Editing a minibinder against a universal stress protein

The target is a universal stress protein from a Myxococcales bacterium.

Target sequence: MSPIKRILVPVDFSDCSREAVRTALALAKVFEAEVDVVHVHEIPYTAGDVRVQTPEGTVTMRDFLRAEAARLLDEMLESIETLHDAPHHQHLLEGVPHAAIVRAALSNHSELIVMGTHGRSGLSHLLMGSVAEKVLRQAPCPVMVVRDVYPAAD

Starting binder sequence: DNEEKREAIKFLMERLDEAEEELEELLERFEEGGEDVDEEELETFLAFLSNQAFFREMREELEEIAEELQ

Predicted complex (target, then binder):
Amino acid sequence: MSPIKRILVPVDFSDCSREAVRTALALAKVFEAEVDVVHVHEIPYTAGDVRVQTPEGTVTMRDFLRAEAARLLDEMLESIETLHDAPHHQHLLEGVPHAAIVRAALSNHSELIVMGTHGRSGLSHLLMGSVAEKVLRQAPCPVMVVRDVYPAAD
Amino acid sequence: DNEEKREAIKFLMERLDEAEEELEELLERFEEGGEDVDEEELETFLAFLSNQAFFREMREELEEIAEELQ
């Protein structure tokens, strides 16, 4: 097995992606690696340059949505009690999820991708989500899939 | 500390079991289908097999580390 020094964790704020982050942090702790947490956010093509009025001033829709995605990512990471068990970094990416994830793995020289089997809109534990399947096929490194152990929320 | 690493390894063994179960379920689908699999599905299947070998090696390494921590 090649050394694991960099682990990529795509997240979409689902329970599966939270478990993926927890799993990657545990791996990084044991193998003395670091974790790159990425979120691929989508901006409506026709709306990105539209200006939005906020209490703090006027910004583009693109900047507003990017700031919201950043806050959601911060909130998710702060909810993970093991967050500081290993070095980690956060990145926001734009584009088609599976393609952006594969590009990030190449750019970061990731040795492992840890990701959830389903995204936020995933309905069933019966099938792997299309993003995870496409990443598995196209990734430059192994992919570990993680599922929510408790599919029904408590 | 060594206790924290042992706890992490125990957690990881459970996650590896789950990941291998997901791959086995997908492999069983390909075998039970018995029908034509297009080229993209075949590539996905081969990627699953490659990952399965990686998970076996990872499990072995985790077991060695856990033994060293006792």

All structures and outcomes here are computational predictions, assessed at the binding interface rather than measured.

As a variant of the starting design, L12K/L26K is predicted to be a far weaker binder. Both leucines sit in the binder's first helix, L12 against target A26 and L27, and L26 against target M128. The variant has no reliable pose, plausibly because burying charged lysines against nonpolar surfaces is costly. The starting design remains the running best.

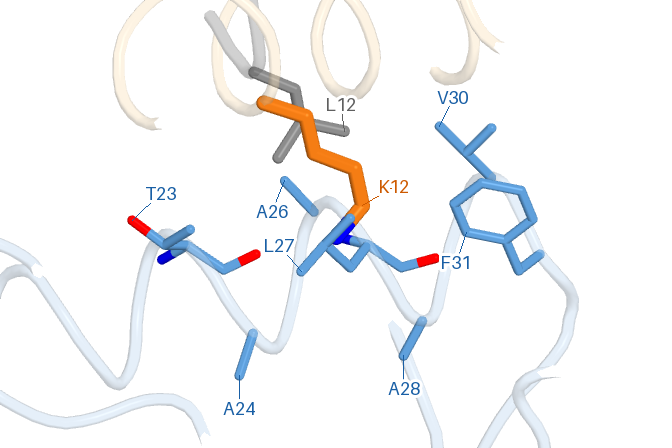
L12K near target A26 and L27, with the variant overlaid on the earlier pose, the old side chain gray, the new one orange and target residues blue. Each close-up shows one of several predicted models, with close polar atoms joined by dashes; the text follows the consensus of the predictions, so the two can differ.

The E18Q/N51S/F54Y variant's predicted binding parallels the running best. Position 18 loses only marginal contacts. In the second helix, the shorter S51 gives up a hydrogen bond to the backbone of target V143, while Y54 keeps target M1 and P142 but loses I4 and L112. The hydrogen bond seems dispensable, though the edits are not kept.

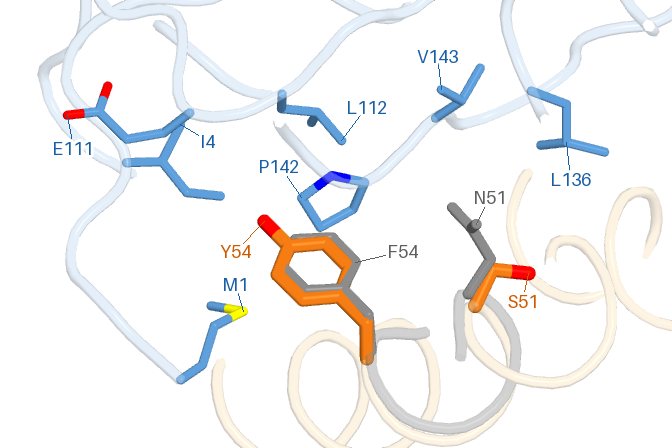
F54Y and N51S beside target M1, I4, L112, P142 and V143.

Carrying A8W/R15M, the binder is predicted to bind worse than the running best. W8 reaches target K29, and M15 adds target V146 to its contact with T23. However, binder E4 loses its salt bridge to target K29, and binder I9 and F11 each lose a contact. The bulky tryptophan may disturb its neighbours, and the pair is dropped.

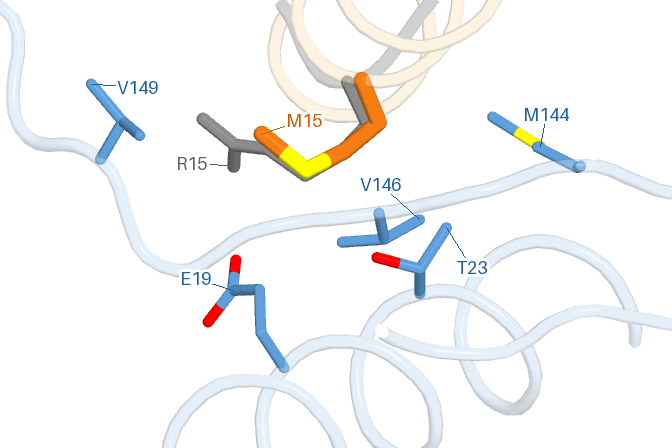
R15M near target E19, T23 and V146.

With A8Y/F48M in place, the binder is expected to bind as before. Y8 lies against target A26 and K29 and hydrogen-bonds to D85, while M48 keeps target L136 but loses M128. Binder E4 again loses its salt bridge. Gains and losses may cancel, and the running best stands.

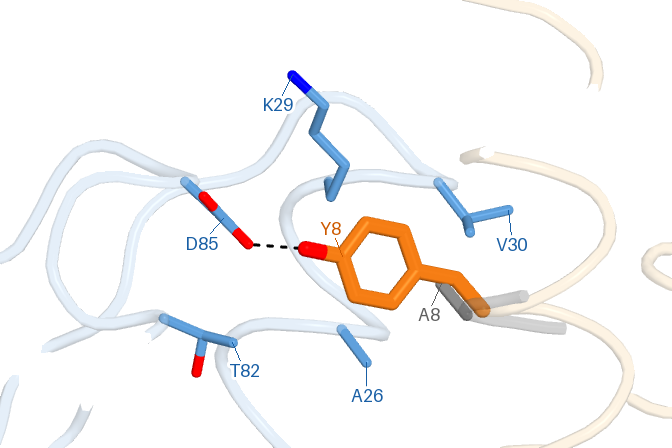
A8Y with target A26, K29 and D85.

As a variant of the running best, R15K/M58L is a stronger binder in the prediction. K15 keeps the arginine's contact with target T23 and adds a salt bridge to E19 on the same helix. L58 meets target M1, L27 and F31, just as methionine did. The new charge pair is a plausible cause, although leucine may also suit its nonpolar patch better. Both edits enter the running best.

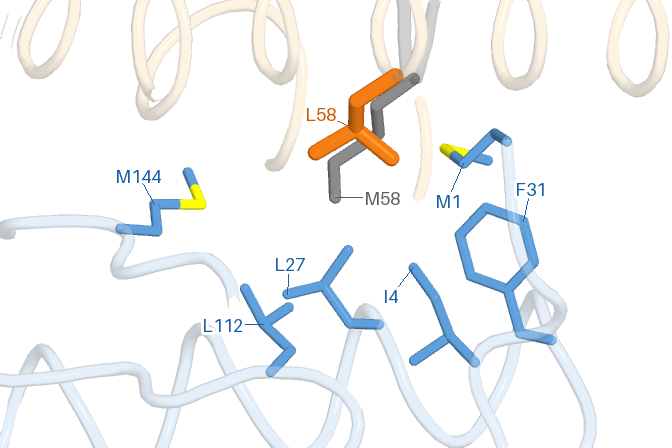
M58L among target M1, L27 and F31.

The T44Y/E57V variant's modelled binding underperforms the running best. Y44 lies against target E133 and R137, where threonine only grazed R137, and V57 still meets target M1. Yet binder F54 and L58 both lose M1, which may outweigh the gain at the far end of their helix. Neither edit is kept.

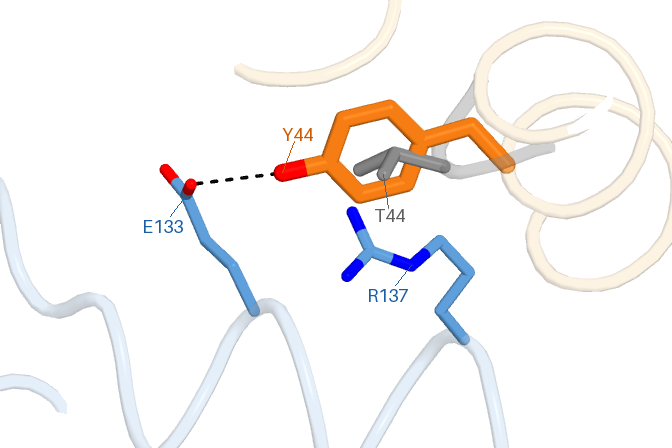
T44Y beside target E133 and R137.

Carrying F11Q/N51L, the binder is expected to bind like the running best. Q11 loses the ring's packing on target R22, T23 and A26. L51 trades the hydrogen bond to target V143 for nonpolar contact with P142. Either both changes matter little or one offsets the other, and the running best is unchanged.

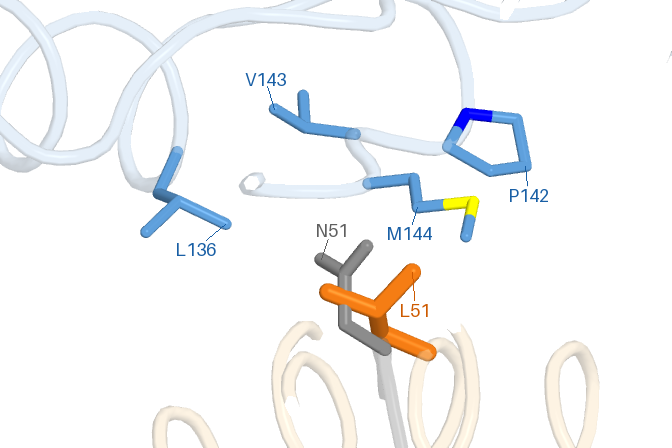
N51L near target P142 and V143.

Once E4S/L12K/R29I is introduced, the binder is predicted to bind far more loosely. The edits replace binder residues that paired with target K29, packed against A26 and L27, and touched L127, respectively. No dependable pose emerges, and the variant is discarded. Both variants with K12 lose their pose, suggesting that this position needs to be nonpolar, though neither tests it alone.

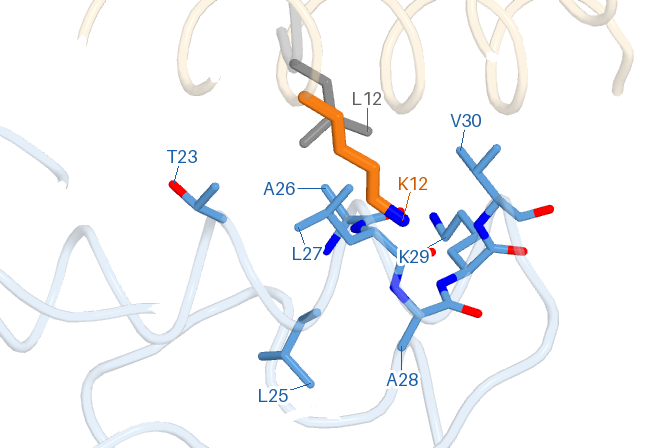
L12K near target A26, L27 and V30, with the variant overlaid on the earlier pose.

As a variant of the running best, E22G/E43S/E57Q is a weaker binder in the model. Binder E22 rests against target T117 and V145 and forms a salt bridge with R147. Glycine offers none of this and also tends to destabilize helices, making it the likeliest cause. S43 only brushes target R137, and Q57 retains target M1. The edits are dropped.

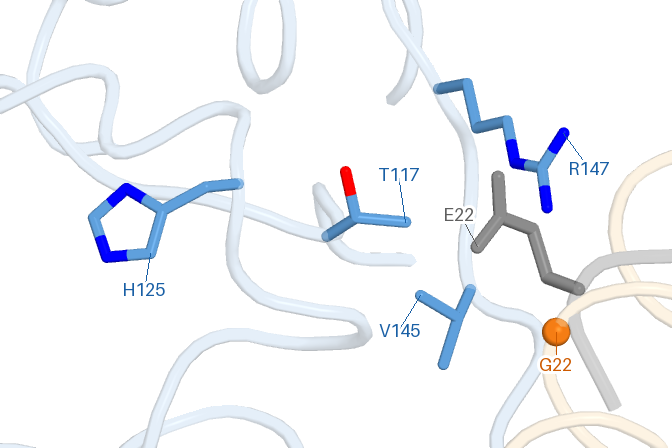
E22G with target T117, V145 and R147.

The E25A/F48Y/N51L variant's computed binding outperforms the running best. A25 gives up faint contacts with target L126 and R147, and Y48 only skims target L136, where phenylalanine packed. L51 now covers both target P142 and V143, a nonpolar surface that should suit leucine. Since N51L brought no net gain alongside F11Q, it cannot take sole credit. All three edits join the running best.

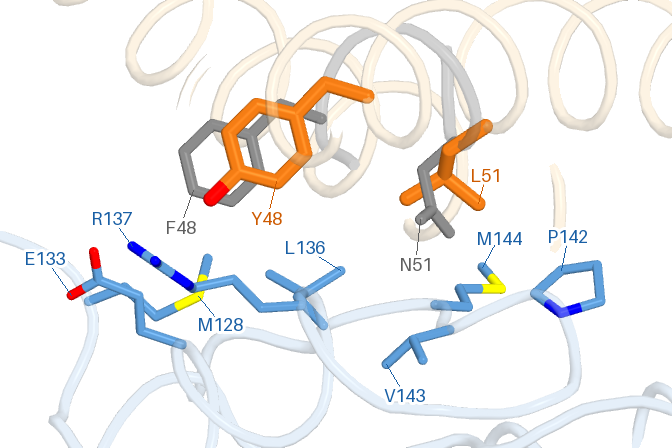
N51L and F48Y near target L136, R137, P142 and V143.

Carrying E4Q/E40W/F54Y, the binder is modelled to bind like the running best. Neutral Q4 loses the salt bridge to target K29, while W40 gains contact with target R137. Y54 preserves packing on target M1, L112 and P142, again suggesting that either aromatic ring serves here. The running best stays.

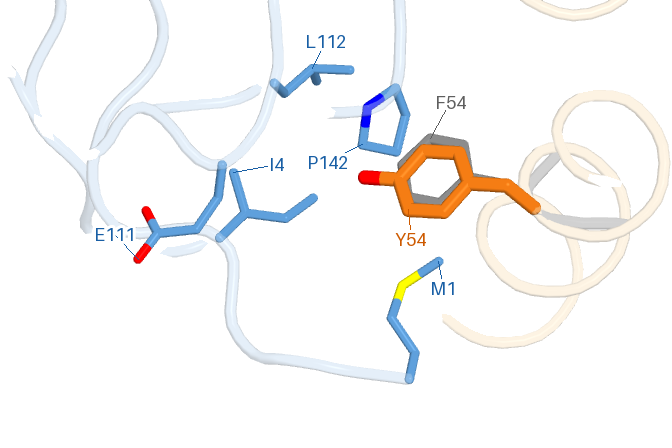
F54Y against target M1, L112 and P142.

With A19V/E22D/L26M in place, the binder's predicted hold on the target is as before. V19 meets target M144 as alanine did, and M26 touches target M128 only lightly. The shorter D22 loses target T117 and V145 but keeps the salt bridge to R147, which suggests that the charge matters more than the packing. These edits are not carried forward.

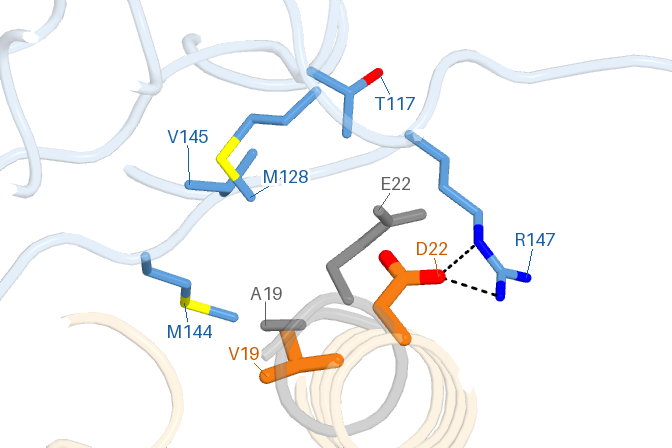
E22D and A19V near target T117, M144, V145 and R147.

As a variant of the running best, G33L/E57R/E61R is predicted to be an equally effective binder. Position 33 makes no lasting target contact with either side chain. R57 loosens its contact with target M1, while R61 keeps target M1 and F31. Neither glutamate had a salt bridge to the target, which may explain why reversing the charges is tolerated. The running best is retained.

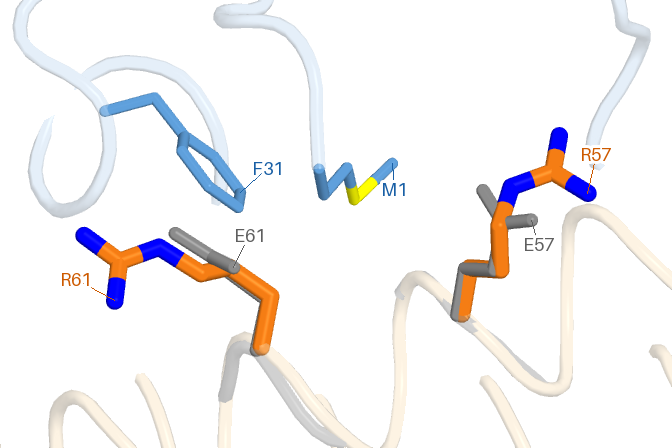
E61R and E57R beside target M1 and F31.

The E22K/L51F variant's predicted binding falls short of the running best. K22 leaves target R147, instead touching M128 and hydrogen-bonding to the backbone of L127. The larger F51 adds target L136 and C141 to its contacts. As with glycine at 22, the lost salt bridge is the likely cost, although an effect of F51 cannot be excluded. The pair is dropped.

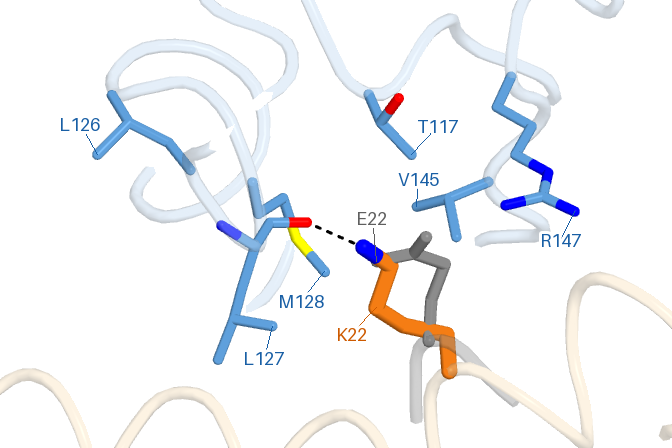
E22K near target L127, M128 and R147.

Carrying E4M/L26Q/F54I, the binder is expected to bind far worse than the running best. M4 touches target K29 without a salt bridge, polar Q26 only grazes target M128, and I54 loses target L112. Binder L51 also loses target P142. Because the variant with Q4 tolerated losing that salt bridge, polarity at 26 or the missing ring at 54 is more suspect, though the contacts do not fully explain so large a drop. None of the edits is kept.

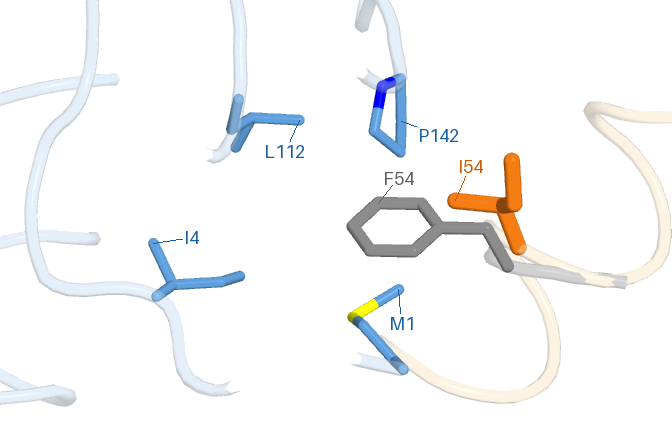
F54I with target M1, L112 and P142.

Once G33L/E57R is introduced, the binder is predicted to bind as before. L33 again has no stable target contact, and R57 only brushes target M1. The result matches the variant that also carried E61R, so that edit appears to contribute little. The running best stands.

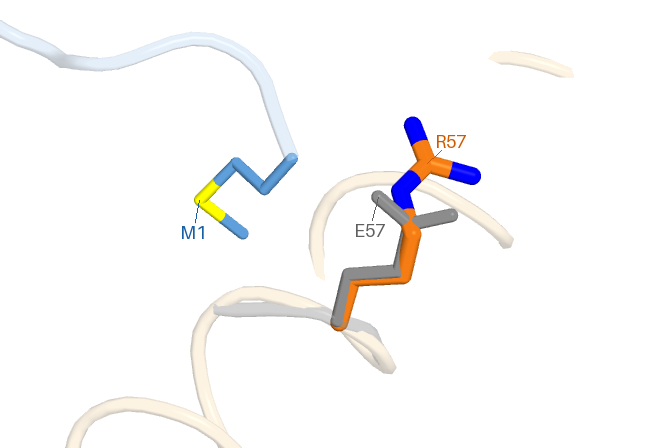
E57R beside target M1.

The best design overall carries R15K/E25A/F48Y/N51L/M58L. It has a confidently modelled interface and is predicted to bind far better than the starting design.

Final binder sequence: DNEEKREAIKFLMEKLDEAEEELEALLERFEEGGEDVDEEELETFLAYLSLQAFFRELREELEEIAEELQ

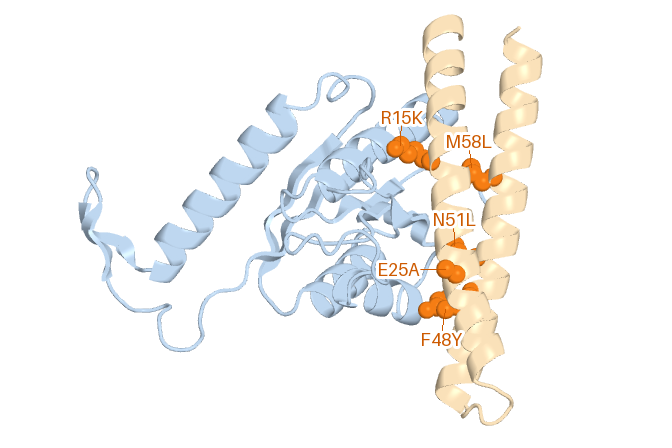
The final complex, with the target pale blue, the binder pale orange and the side chains that differ from the start as orange spheres.

The predictions favor a nonpolar core flanked by matched charges. On the binder's first helix, they favor leucine at 12 against target A26 and L27, and leucine or methionine at 26 near target M128. On the second, they favor leucine at 51 over target P142 and V143, an aromatic ring at 54 against target M1, L112 and P142, and leucine at 58 against target M1, L27 and F31. Binder I9, L16, F55, L62 and I65 extend this core over target V30, F31 and M144, but are never edited.

Among the charges, the predictions favor an acid at binder 22 for target R147 and lysine at 15 for target E19. Binder positions 4, 33 and 61 appear more forgiving. The changes to avoid are lysine at 12, a charged or polar residue at 26, and loss of the acid at 22 or the ring at 54, while added bulk at 8 or 44 brings contacts without a predicted gain. Because every variant combines edits, each preference remains an inference.